User: The target is MraZ, a bacterial transcriptional regulator, with this sequence: MFRGRFVHTLDSKGRVSVPTKFREILRAKYDDHLIVTNWDRCLLAYPSEEWKKIEKRLSMLPGFGSDERSCQRFFISGATECTIDPQGRILIPPSLREYAELDKEVVLVGMITGFEVWSKQRWDEEMKRLQANLEKIGNALNNALAKSGP

The starting design is a 92-residue minibinder: SDEDVDKMSPSEAKLFLAYKLMSHVIPGIPLTPEEAERELETLLRAFSRVKKEDDPEYKKDIEEIRRIVAENAGDPAKAILKVLIYMLSRLR

A model of the two together, with the target as the first chain:
């Protein structure tokens, strides 16, 4: 399963090395074909086999309204095949690099059936937000315990 | 952003629910039962931003949502997805 967090460099042509640990999983369970798309301020990368499962799930959703269709259109229309080259890299298209605001440093984050690609800046912002939320939870628990004590 | 649900307009809450449907169709890290409960509470708050509590069908919708959750207690991911599908079908 895709696990771990790796900081890699995006080159001037838009290539980034896929972590060795991720390539080992692809070689063992899948192939070198990835589908990459845009969602939630980052890029989502899936082996083609896992992407087919996502497409099937999307095709089974009932037709609702314009909001649902727009979200689905955004996700599907961004999907691009990014095959791993002989040097273990993928070429990320310009439109996807623009969406995720990818720059020199990127963070590849294992997400079990696929992985995410974040700009380093957006990843650091997300980690700060998560740390702040954990502090709020800790403070709420401490306040609740203080109120119940003598 | 998830914590800002109580400040959303009805239109923003509808879009938020549509976004959440897509997010729960996309594979990710499985939720613990506790995380799933918090997610369902967030979704319910967003639903209530769109459909008012004095709406004659609100009570019926809440009862159906709780039935869906109960029927899928062993599979929180499935419960969340079914709840979202139900909510969006009711909000058009």
């Amino acid at each position: 399963m895709f696990r771990g967090r790796f900081v890699h460099t995006l080159d001037s042509k838009g290539r980034v090395s896929v972590p060795t640990k991720f390539r080992e999983i692809l070689r063992a369970k899948y192939d070198d074909h990835l589908i990459v798309t845009n969602w939630d301020r980052c890029l989502l990368a899936y082996p083609s086999e896992e992407w087919k499962k996502i497409e099937k799930r999307l095709s089974m959703l009932p037709g609702f309204g314009s909001d649902e269709r727009s979200c689905q259109r955004f996700f599907i229309s961004g999907a691009t095949e990014c095959t791993i080259d002989p040097q273990g890299r993928i070429l990320i298209p310009p439109s996807l690099r623009e969406y995720a605001e990818l720059d020199k440093e990127v963070v590849l984050v294992g997400m079990i059936t696929g992985f995410e690609v974040w700009s380093k800046q957006r990843w650091d912002e997300e980690m700060k937000r998560l740390q702040a939320n954990l502090e709020k939870i800790g403070n709420a628990l401490n306040n609740a315990l203080a109120k119940s004590g003598p | 952003s998830d914590e800002d649900v109580d400040k959303m307009s009805p239109s923003e809450a509808k879009l938020f629910l549509a976004y959440k449907l897509m997010s729960h169709v996309i594979p990710g890290i499985p939720l613990t039962p506790e995380e799933a409960e918090r997610e369902l509470e967030t979704l319910l708050r967003a639903f209530s931003r769109v459909k008012k509590e004095d709406d004659p069908e609100y009570k019926k919708d809440i009862e159906e949502i709780r039935r869906i959750v109960a029927e899928n207690a062993g599979d929180p991911a499935k419960a969340i997805l079914k709840v979202l599908i139900y909510m969006l079908s009711r909000l058009r």

What is the site like?

Model: It spans helices, strands and loops of the target. W39, L44, I54, L58, L61, F64 and F75 provide a hydrophobic surface, accompanied by the charged D40, R57, D67 and E68. The binder meets it mainly with helix 2, supported by helix 5. All structures and changes in binding described here are predictions, not measurements.

User: Round 1 is P27F, at the end of the binder's helix 2. How does it fare?

Model: It performs about level with the start in silico, so the start remains the working design. Proline rests against target I54 and makes a backbone hydrogen bond to Y46, whereas phenylalanine lies against target W39 and L44. Binder I26 gains a backbone hydrogen bond to target R57, but binder I26 and I29 both lose packing. The gains and losses may cancel.

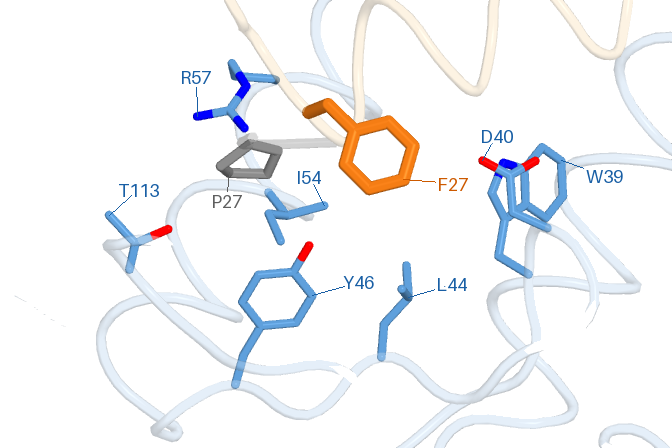
P27F is shown near target W39, L44, Y46 and I54, with the old side chain gray, the new one orange and target residues blue. These views use one predicted model apiece and draw its polar contacts as dashes; some don't hold up in repeat predictions, and the text doesn't count them.

User: What about P30R, in the loop after that helix?

Model: It underperforms in silico and is dropped. Either side chain only grazes target I112, so arginine brings a charge without finding a partner. Neighboring binder I29 also loses its packing against I112, which may contribute.

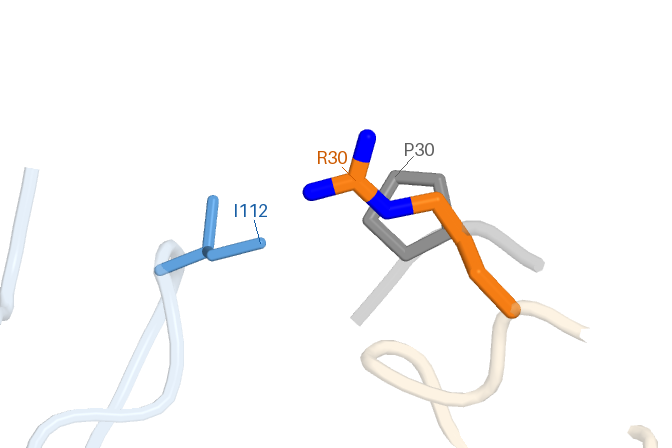
P30R is shown beside target I112.

User: What does M22Q do in helix 2?

Model: This edit underperforms by a wide margin in silico, and methionine stays. Binder M22 nestles among target W39, L58, Q72 and F75. The variant cannot be placed reliably, so its contacts are unknown, but a polar amide probably suits this largely hydrophobic pocket poorly.

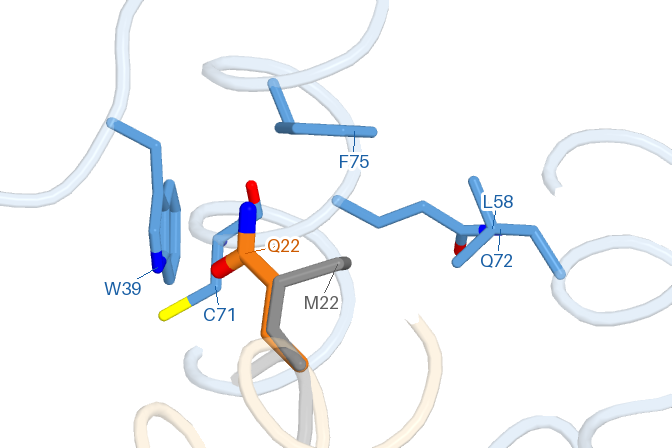
M22Q is overlaid on the earlier design's pose, among target W39, L58, C71, Q72 and F75.

User: And V25A, one turn along the helix?

Model: It roughly ties the working design in silico and is not adopted. Alanine keeps the backbone hydrogen bond to target R57 but gives up valine's packing against R57, L58 and L61, while binder I26 loses target L44. That packing appears dispensable here.

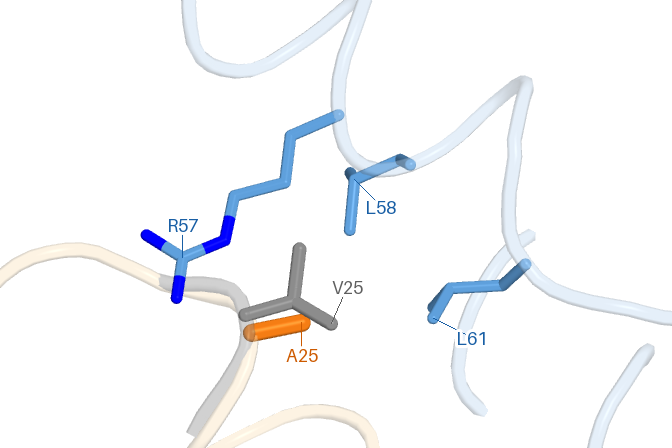
V25A appears with target R57, L58 and L61.

User: Round 5 is P27H. What happens?

Model: Histidine outperforms proline in silico, and this variant becomes the working design. Contacts with target Y46 and I54 give way to a hydrogen bond with D40 and packing against L44. Binder I26 gains a backbone hydrogen bond to target R57, although binder L21, I26 and I29 each lose some packing. Phenylalanine also reached L44 and brought the I26 bond without any benefit, so histidine's polar link to D40 is a plausible difference.

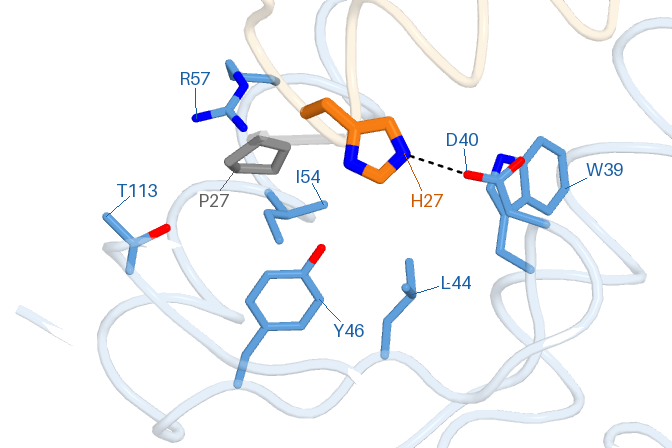
P27H is drawn with nearby target residues, including D40, L44, Y46 and I54.

User: How does L15A, earlier in helix 2, compare?

Model: In silico it underperforms the working design, so leucine is retained. Leucine lies against target D67, which alanine scarcely reaches. The hydrogen bond from binder H27 to target D40 also disappears, and either loss could matter.

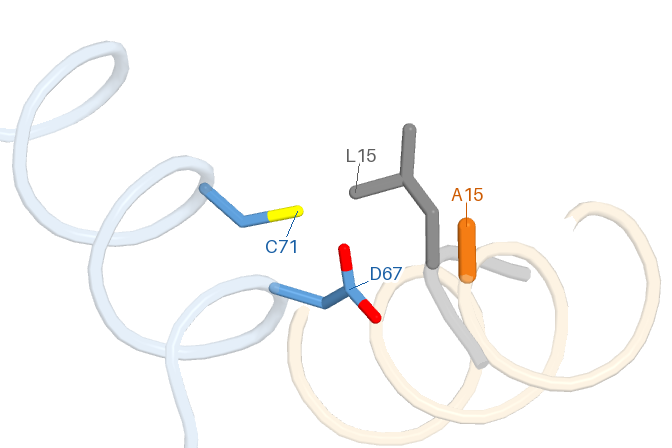
L15A is shown near target D67 and C71.

User: What comes of Y19V, in the same helix?

Model: It underperforms heavily in silico and is discarded. Tyrosine does double duty, setting its ring against target W39 and hydrogen bonding to D40. Valine is short, has no hydroxyl and only brushes target W39 and C71. Binder H27 loses its bond to D40 as well, and renewed packing of binder L21 against target F64 apparently cannot compensate.

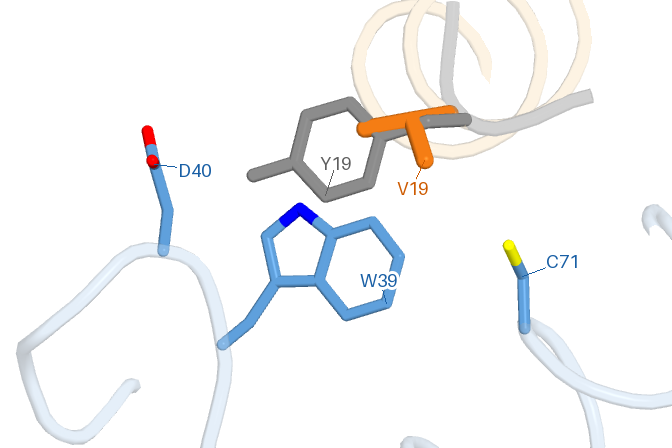
Y19V appears beside target W39, D40 and C71.

User: What is the result for M22W in round 8?

Model: The variant greatly underperforms in silico, leaving the working design unchanged. Methionine fits among target W39, L58, C71, Q72 and F75, while tryptophan yields no dependable arrangement of the complex. Its fused rings may be too bulky for the pocket, though there are no contacts to confirm that.

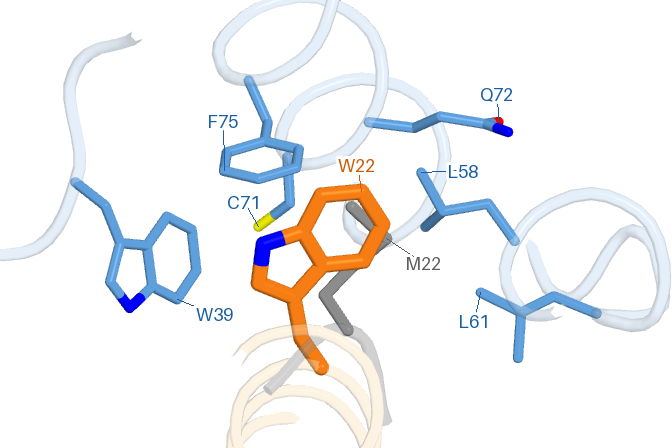
M22W is shown with target W39, L58, L61, C71, Q72 and F75.

User: And L15K?

Model: Lysine underperforms leucine in silico and is not kept. It replaces packing against target D67 with a salt bridge to the same residue. Together with the alanine result, this suggests that a substantial nonpolar side chain serves best here. A salt bridge does not always repay the cost of drawing charged groups out of water.

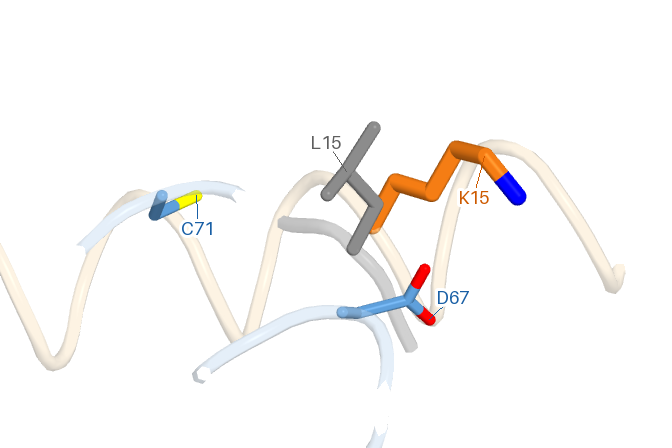
L15K is drawn next to target D67 and C71.

User: How does S23M, also in helix 2, turn out?

Model: It underperforms severely in silico, so serine remains. The small serine hydroxyl hydrogen bonds to target W39. Methionine is longer and lacks that group, which may explain the result, but the variant's placement is too uncertain to assign new contacts.

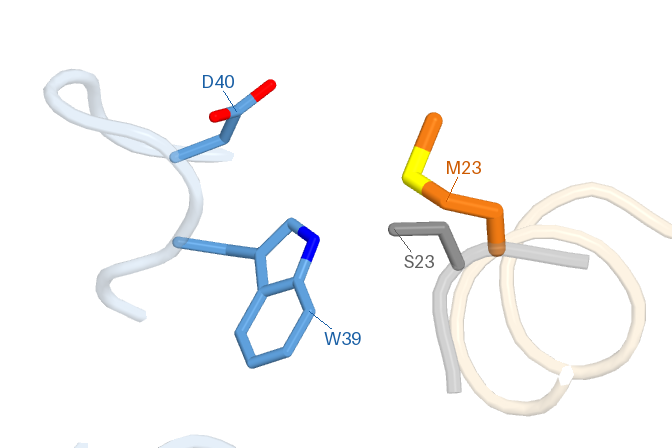
S23M appears with target W39 and D40.

User: Round 11 is M22F. Where does that land?

Model: It outperforms the working design in silico and is carried forward alongside H27. Phenylalanine keeps methionine's contacts with target W39, L58, C71 and Q72, loses F75, and adds L61, F64 and E68. Given the glutamine and tryptophan results, the pocket seems to favor a nonpolar side chain that fills it without crowding it.

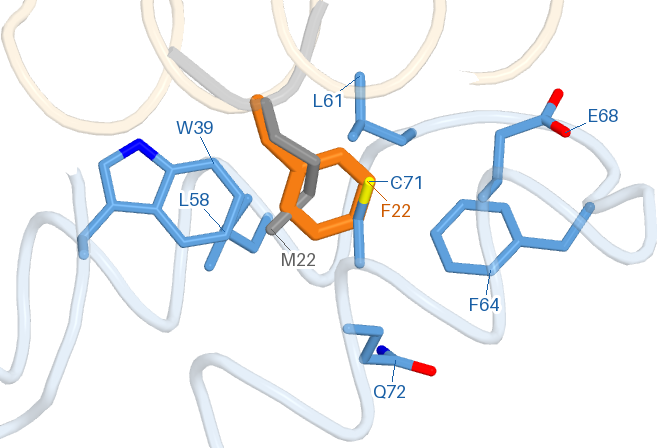
M22F is shown among target W39, L58, L61, F64, E68, C71 and Q72.

User: What about K14R, in helix 2?

Model: The two versions are about even in silico, and lysine stays. Lysine only skims target D67, while arginine forms salt bridges with D67 and E68. However, binder R92 loses its own salt bridge to E68, so the edit may largely exchange one charge pairing for another.

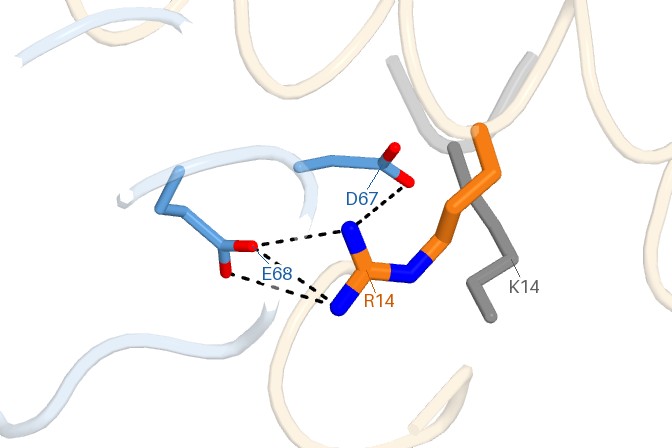
K14R is drawn beside target D67 and E68.

User: What follows from H24R, further along that helix?

Model: Performance in silico is essentially unchanged, and the edit is left out. Neither side chain makes a lasting contact with the target. Binder K14 picks up a salt bridge to target D67, with no evident benefit.

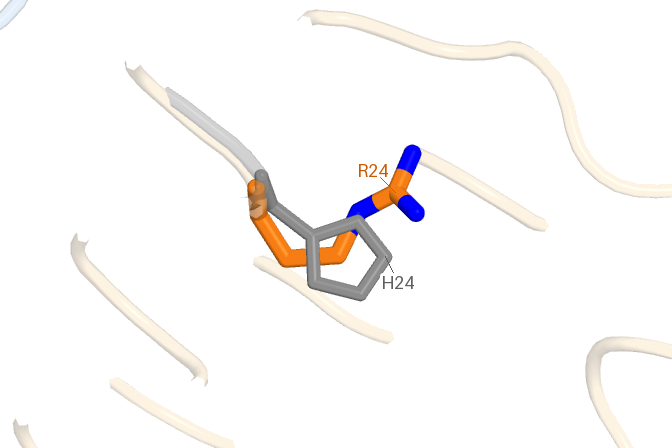
H24R is shown with no target residue near enough to draw.

User: How does R92L, at the binder's C-terminus, perform?

Model: In silico it underperforms sharply, so arginine is kept. Arginine hydrogen bonds to the backbone of target G63, lies against G65 and forms a salt bridge with E68. Leucine trades all that for packing against target F64, which also gains contact with binder I85 and loses it with binder F22. Hydrophobic contact seems a poor substitute for the polar attachment around this target loop.

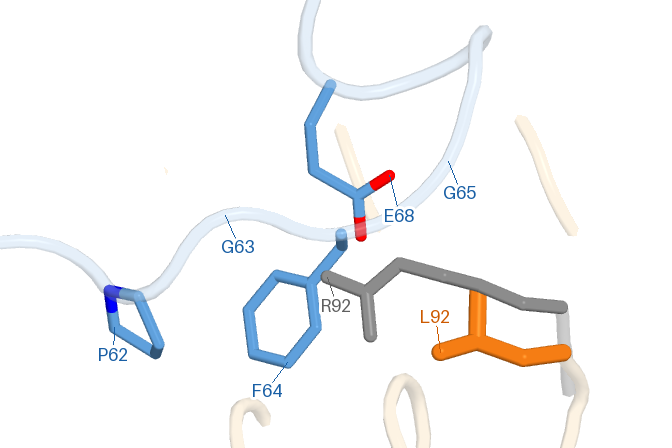
R92L appears with target P62, G63, F64, G65 and E68.

User: What does S23Q give in round 15?

Model: It underperforms in silico and is set aside. Glutamine preserves the hydrogen bond to target W39 and adds one to D40. Yet binder Y19 loses its bond to the D40 backbone, and binder H27 loses its D40 bond too. New packing appears, of Y19 against D40 and of binder I85 against target L61, but the longer side chain seems to disrupt more than it supplies.

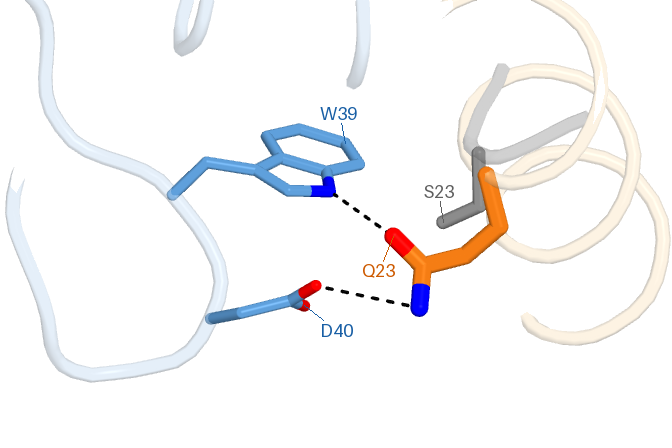
S23Q is drawn near target W39 and D40.

User: And G28N, in the loop just past helix 2?

Model: Asparagine outperforms glycine in silico and joins F22 and H27 in the working design. Glycine has only a glancing contact with target R57, whereas asparagine settles against it. The added side-chain contact probably accounts for the gain, as no new hydrogen bond appears.

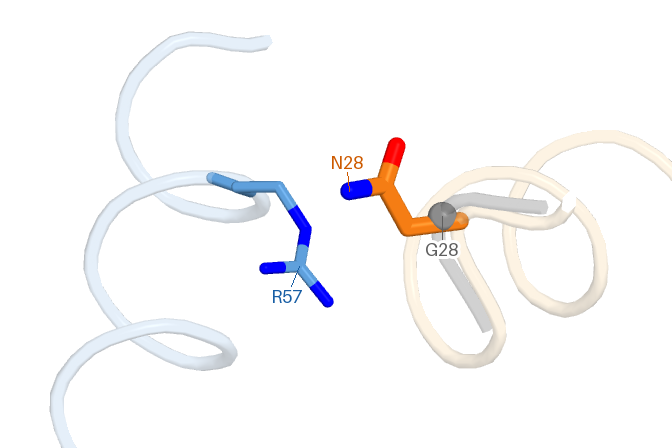
G28N is shown beside target R57.

User: What happens with S23F?

Model: The variant underperforms in silico, and serine is retained. Phenylalanine forfeits the hydrogen bond to target W39 and finds no stable contact of its own. As with glutamine, binder Y19 gains packing against target D40 but loses its bond to that backbone, and binder H27 loses its D40 bond. Binder R92 also leaves target G65. Every larger residue tried here does worse, suggesting limited room, although size alone does not explain why methionine costs the most.

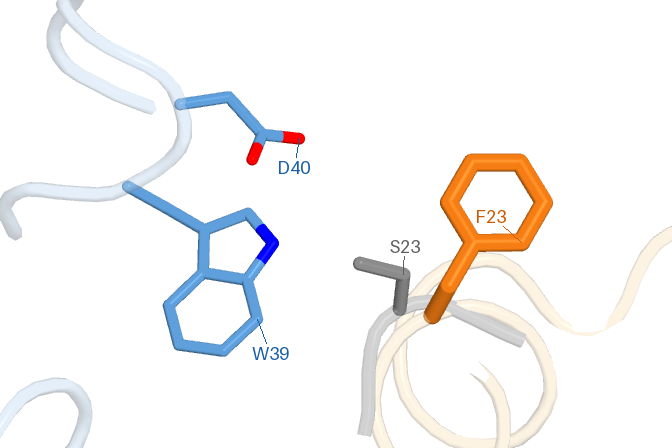
S23F appears beside target W39 and D40.

User: How does S9T, in a loop before helix 2, compare?

Model: It is on a par with the working design in silico and is not taken up. Neither serine nor threonine consistently touches the target, so the extra methyl group presumably has little to act on.

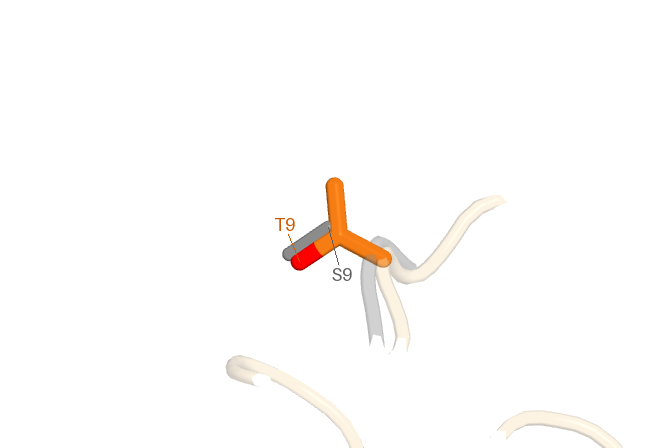
S9T is shown with no target residue within drawing range.

User: Which design is best overall?

Model: The design carrying M22F, P27H and G28N, which far outperforms the start in silico and has a confidently predicted interface. Its sequence is: SDEDVDKMSPSEAKLFLAYKLFSHVIHNIPLTPEEAERELETLLRAFSRVKKEDDPEYKKDIEEIRRIVAENAGDPAKAILKVLIYMLSRLR

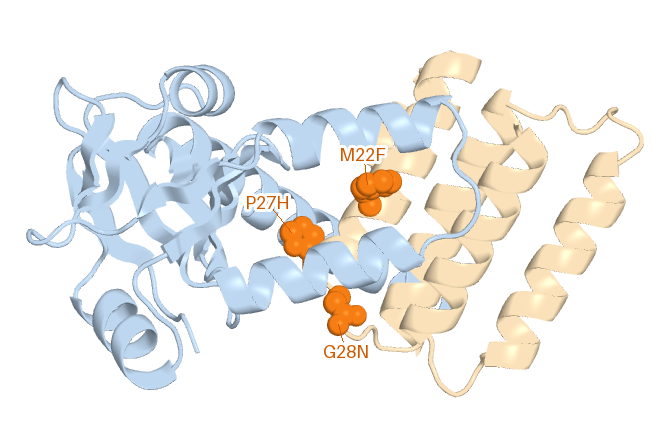
The final complex has the target in pale blue and the binder in pale orange, with side chains that differ from the start as orange spheres.

User: So what does this target want from a binder?

Model: The predictions favor a helix with a hydrophobic center and well-placed polar groups around it. At binder position 22, phenylalanine is the best of those tried for the pocket around target W39, L58 and F64, while binder I26 covers target W39 and F75. Beside this center, they favor tyrosine at binder position 19, a small serine at 23 and histidine at 27, which together hydrogen bond to target W39 and D40.

At the edges, the preferred binder residues are leucine at 15 against target D67, asparagine at 28 against target R57, and arginine at 92 for target G63 and E68. Binder positions 9, 14, 24 and 25 tolerate the edits tried without benefiting.

The predictions argue against polar or oversized residues at binder position 22, larger ones at 23, shorter ones at 15 or 19, and a hydrophobic replacement at 92. A new salt bridge or hydrogen bond is not enough to improve predicted binding, particularly when it displaces existing contacts, as with lysine at 15 or glutamine at 23.